Scientist: The target is glyoxalase: MEDTNTVIKPTAPTSEDANLRFKKIDHIAIAVSNLDQAITFYSSQLGFTLQRRLNVAGKKTGMISAEMERDGLKFVLCQGTEPESQVSRLVAEFGPGVAHIALEVDEVEVAAKALAQRGLQFDTSVINGGSLKQIFSSRDPNSGMSFEFIERHGEQGFLEENVHELFAQLEKSGAY

The starting binder is: GMTPAQRREAESLVRQLQKRLSILKMLRRILEENIADLKADGMGESFNGMFLKMLLMITEQDIAKTQGMIARLRDALAQ

Colleague: Every structure and binding outcome here comes from computation rather than experiment.

Scientist: The first mutant changes the binder's M to W at position 2 and F to V at position 51. What happens?

Colleague: M2 rests on target L170, and F51 on target H100 and F136. Computed binding goes down sharply, and the mutant cannot be placed reliably. Valine may leave a cavity, but either mutation could be responsible.

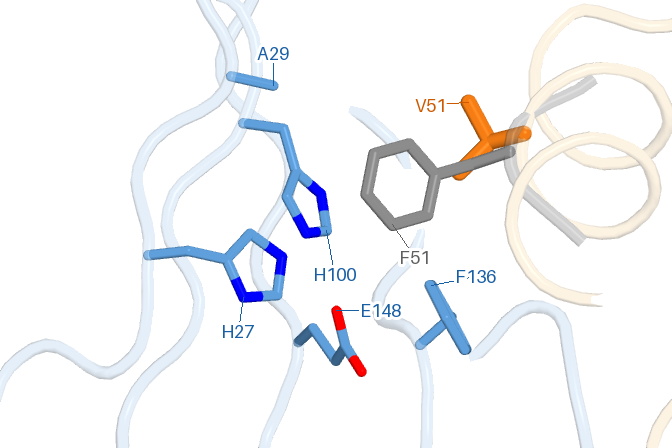
F to V at position 51, overlaid on the starting pose near target H100 and F136, with the old side chain gray, the new orange and target residues blue. In every panel, a dashed line is a polar contact in that particular model; the text follows the consensus of the predictions, so the two can differ.

Scientist: What about I to E at position 58, in helix 2?

Colleague: I58 lies against target R52 and L54. The predicted gain is large, making this the reference. E58 keeps both contacts and adds a backbone hydrogen bond with R52, despite the target's negative E67 nearby. Binder E45 also gains contact with target G58 and K59. A polar group probably suits these charged surroundings better than isoleucine.

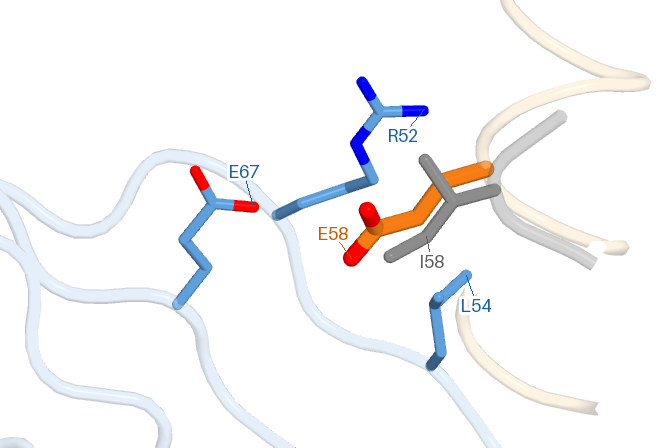
I to E at position 58, beside target R52, L54 and E67.

Scientist: And L to V at position 17 with R to Y at position 20, in helix 1?

Colleague: Both originals touch target L159, and R20 forms a salt bridge with target E160. Computed binding holds level, so the reference stays. V17 only grazes the target, while Y20 meets target Q156 and L159, perhaps offsetting the lost bridge.

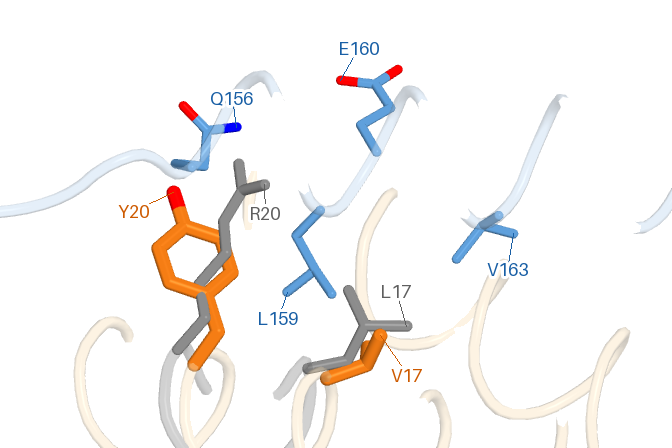
L to V at position 17 and R to Y at position 20, near target Q156, L159 and E160.

Scientist: M to F at position 43, in the connecting loop?

Colleague: M43 leans on target D123. The modelled interaction gets weaker, and methionine stays. F43 finds no lasting contact, possibly because a rigid ring cannot follow methionine's flexible path.

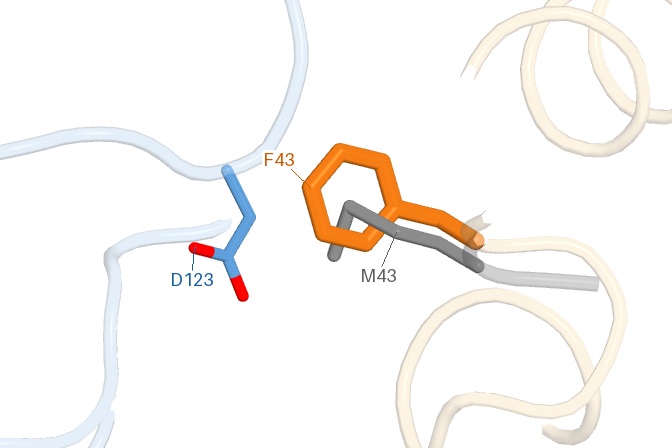
M to F at position 43, near target D123.

Scientist: How does M to D at position 54 fare?

Colleague: M54 sits against target V56, M63 and V76. There is no clear predicted gain or loss, so the reference stands. D54 touches target L54 and forms a salt bridge with target R52, which may compensate for lost hydrophobic packing and the like charge of E67.

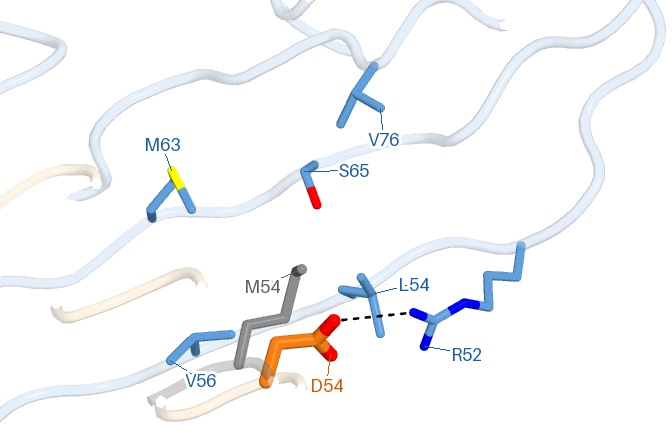
M to D at position 54, among target R52, L54, V56, M63 and V76.

Scientist: L to A at position 17, plus K to Q at position 25?

Colleague: L17 touches target L159, while K25 has no stable partner. By the model, this mutant is about as likely to bind, and it is set aside. A17 still reaches L159 and Q25 stays unengaged, suggesting that position 17 needs little bulk.

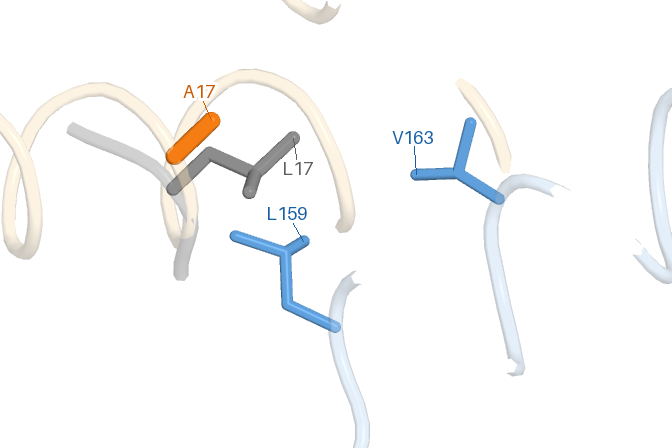
L to A at position 17, near target L159 and V163.

Scientist: What does E to D at position 58 do?

Colleague: E58 contacts target R52 and L54. Computed binding goes down, so glutamate stays. D58 gains a salt bridge with R52 but loses L54, so reach seems to matter more than charge pairing.

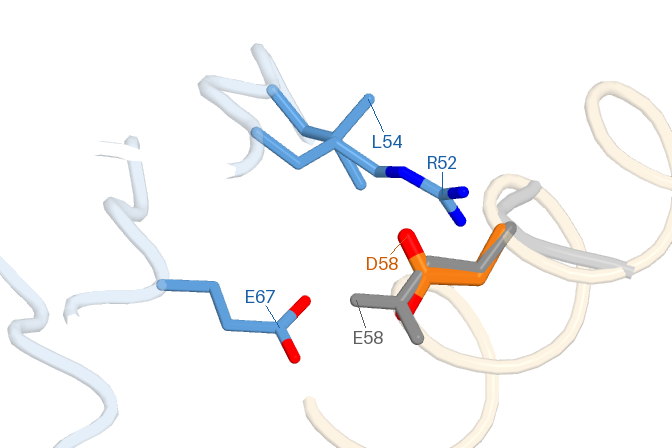
E to D at position 58, beside target R52, L54 and E67.

Scientist: I to D at position 23, together with D to R at position 41?

Colleague: In helix 1, I23 brushes target G129 and S131, and D41 has no persistent contact. The mutant is more likely to bind, by the model, and becomes the reference. D23 meets target G130 and hydrogen-bonds to the backbone of S131, while R41 bonds to the backbone of target D123. Either new bond could explain it.

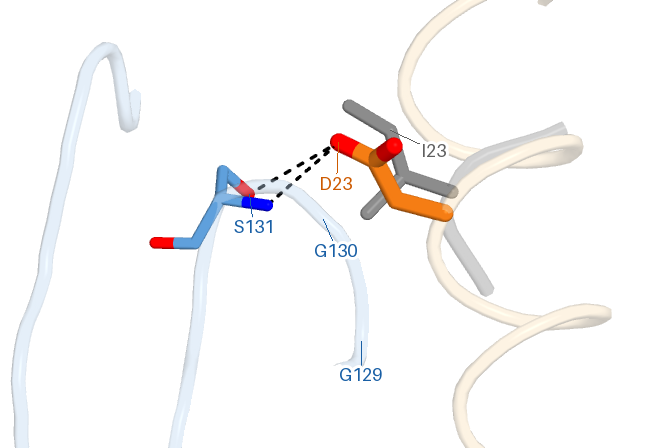
I to D at position 23, near target G129, G130 and S131.

Scientist: L to M at position 31 with N to Y at position 34?

Colleague: Both originals touch target I127, and N34 hydrogen-bonds to target S125. The modelled interaction is essentially unchanged, so neither is kept. Y34 spreads over target T124, S125 and I127 and bonds to S125 and V126, but M31 merely skims target Q134. The effects may cancel.

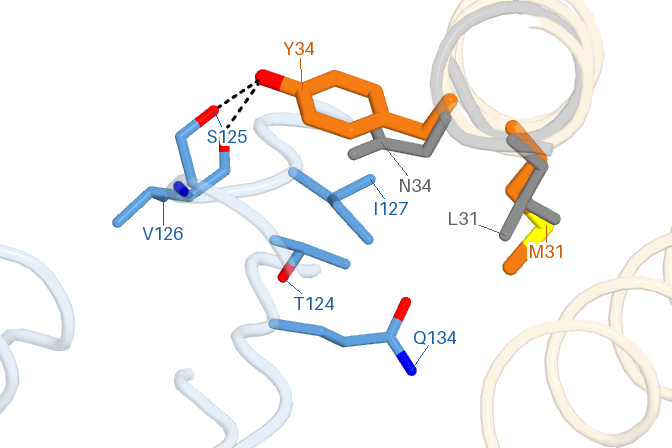
L to M at position 31 and N to Y at position 34, by target S125, I127 and Q134.

Scientist: And I to S at position 30?

Colleague: I30 rests on target I127. Computed binding goes up, giving a new reference. S30 keeps that contact and hydrogen-bonds to the backbone of target N128. A small hydroxyl group probably suits this loop's available backbone.

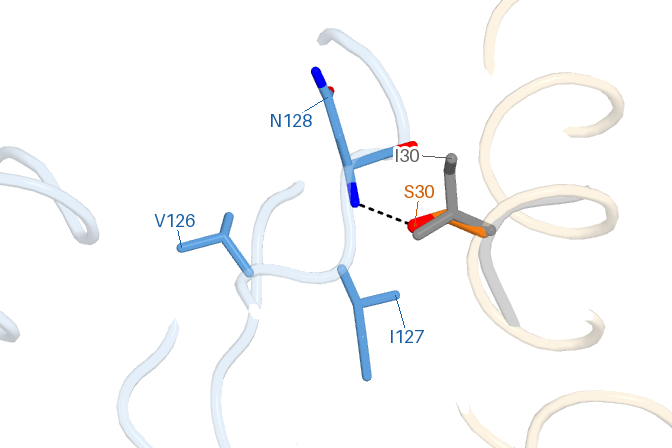
I to S at position 30, beside target V126, I127 and N128.

Scientist: K to E at position 39, with M to I at position 57?

Colleague: K39 has no regular partner, and M57 covers target L54, N55 and V56. Computed binding hardly moves, and the reference remains. E39 forms a salt bridge with target K59 while I57 loses N55, possibly an even trade.

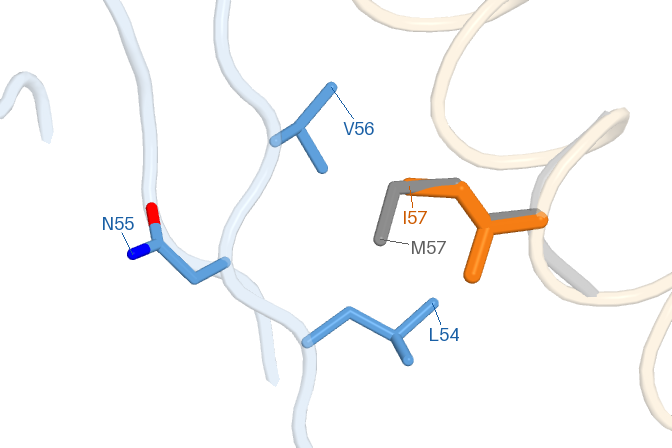
M to I at position 57, along target L54, N55 and V56.

Scientist: Suppose M to I at position 57 comes with F to H at position 51?

Colleague: M57 covers that same strand, and F51 now touches target V76 and F136. The modelled interaction is about as strong, so neither carries forward. I57 again loses N55, and H51 meets target H100 and F136. Another flat ring may be enough to fill this site.

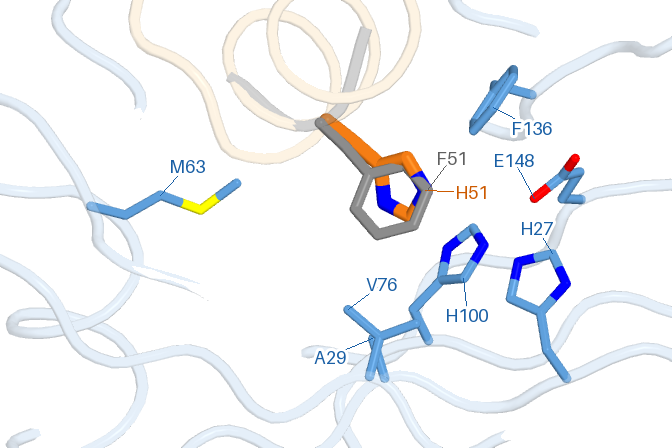
F to H at position 51, among target V76, H100 and F136.

Scientist: Q to E at position 61?

Colleague: Q61, in helix 2, hydrogen-bonds to target R52. Computed binding stays level, and glutamine remains. E61 makes a salt bridge instead, whose benefit may be offset by the cost of stripping water from a charge.

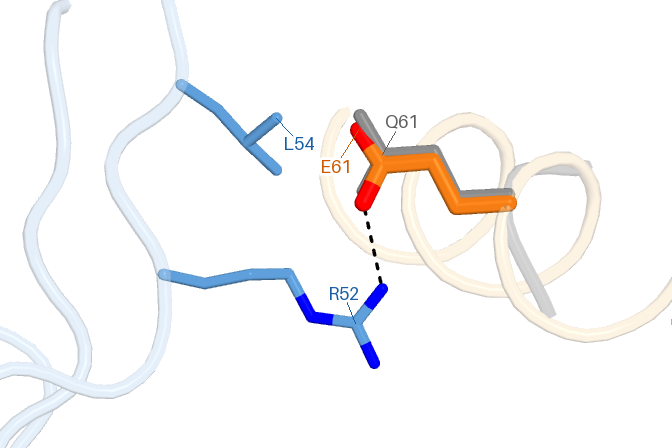
Q to E at position 61, near target R52 and L54.

Scientist: What about M to I at position 57 with E to Q at position 58?

Colleague: M57 spans target L54 to V56, and E58 contacts target R52 and L54, near E67. No clear predicted gain or loss follows, so the reference holds. I57 drops N55, while Q58 keeps glutamate's contacts without the repulsion. That suggests length and polarity count at position 58, rather than charge.

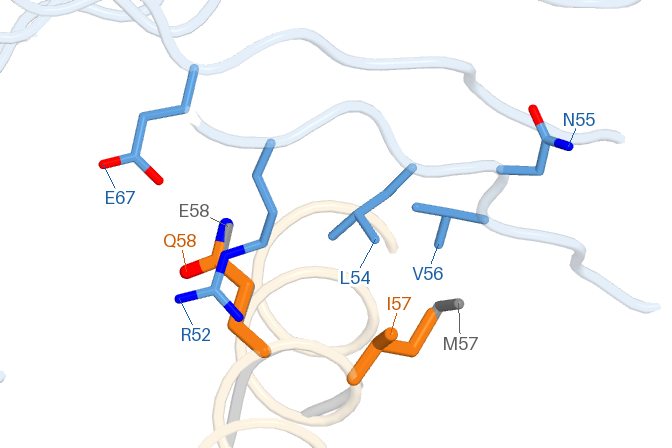
M to I at position 57 and E to Q at position 58, by target R52, L54, V56 and E67.

Scientist: L to V at position 73, late in helix 2?

Colleague: L73 lies against target F167. By the model, binding is about equally likely, and leucine stays. V73 touches target V163 instead, apparently exchanging one hydrophobic contact for another.

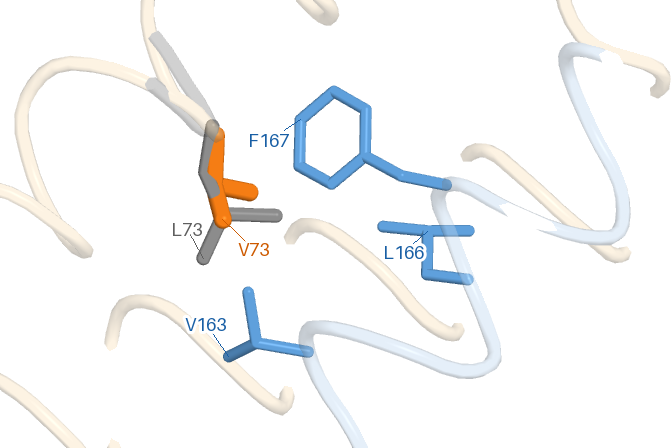
L to V at position 73, near target V163, L166 and F167.

Scientist: R to K at position 20, alongside E to Q at position 58?

Colleague: R20 rests on target L159, and E58 on target R52 and L54. Computed binding is much the same, leaving the reference in place. K20 only brushes L159, a contact that seems dispensable, and Q58 again preserves glutamate's contacts.

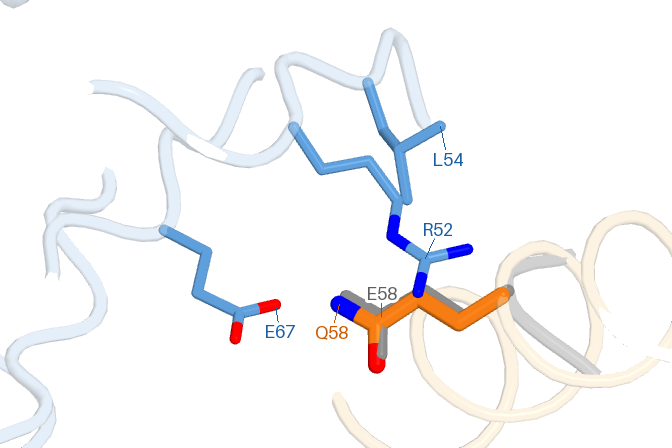
E to Q at position 58, beside target R52, L54 and E67.

Scientist: Which design is best overall?

Colleague: The one combining I to D at position 23, I to S at position 30, D to R at position 41 and I to E at position 58. Its interface is confidently predicted, and by the model it is far more likely to bind than the start.

Its sequence is: GMTPAQRREAESLVRQLQKRLSDLKMLRRSLEENIADLKARGMGESFNGMFLKMLLMETEQDIAKTQGMIARLRDALAQ

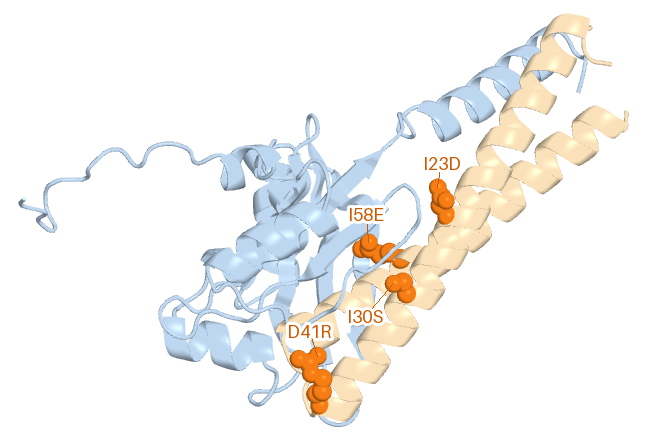
The final complex, with the target pale blue, the binder pale orange and side chains that differ from the start as orange spheres.

Scientist: So what does this target want from a binder?

Colleague: The predictions favor a hydrophobic center, with binder F47, M50, F51 and L52 against the target's strands, and further packing from binder L13, M69 and L73 on the target helix carrying V163 and F167. Around these, they favor polar contacts: glutamate or probably glutamine at position 58, serine at 30, and D23 and R41 as a pair, with the last three able to hydrogen-bond to target loops.

Positions 17, 20, 54, 57, 61 and 73 tolerate the substitutions tried, and an added salt bridge does not by itself bring a predicted gain. The predictions disfavor isoleucine or the short aspartate at 58 and phenylalanine at 43. They also lean toward keeping a ring at 51, although valine there appears only alongside tryptophan at position 2.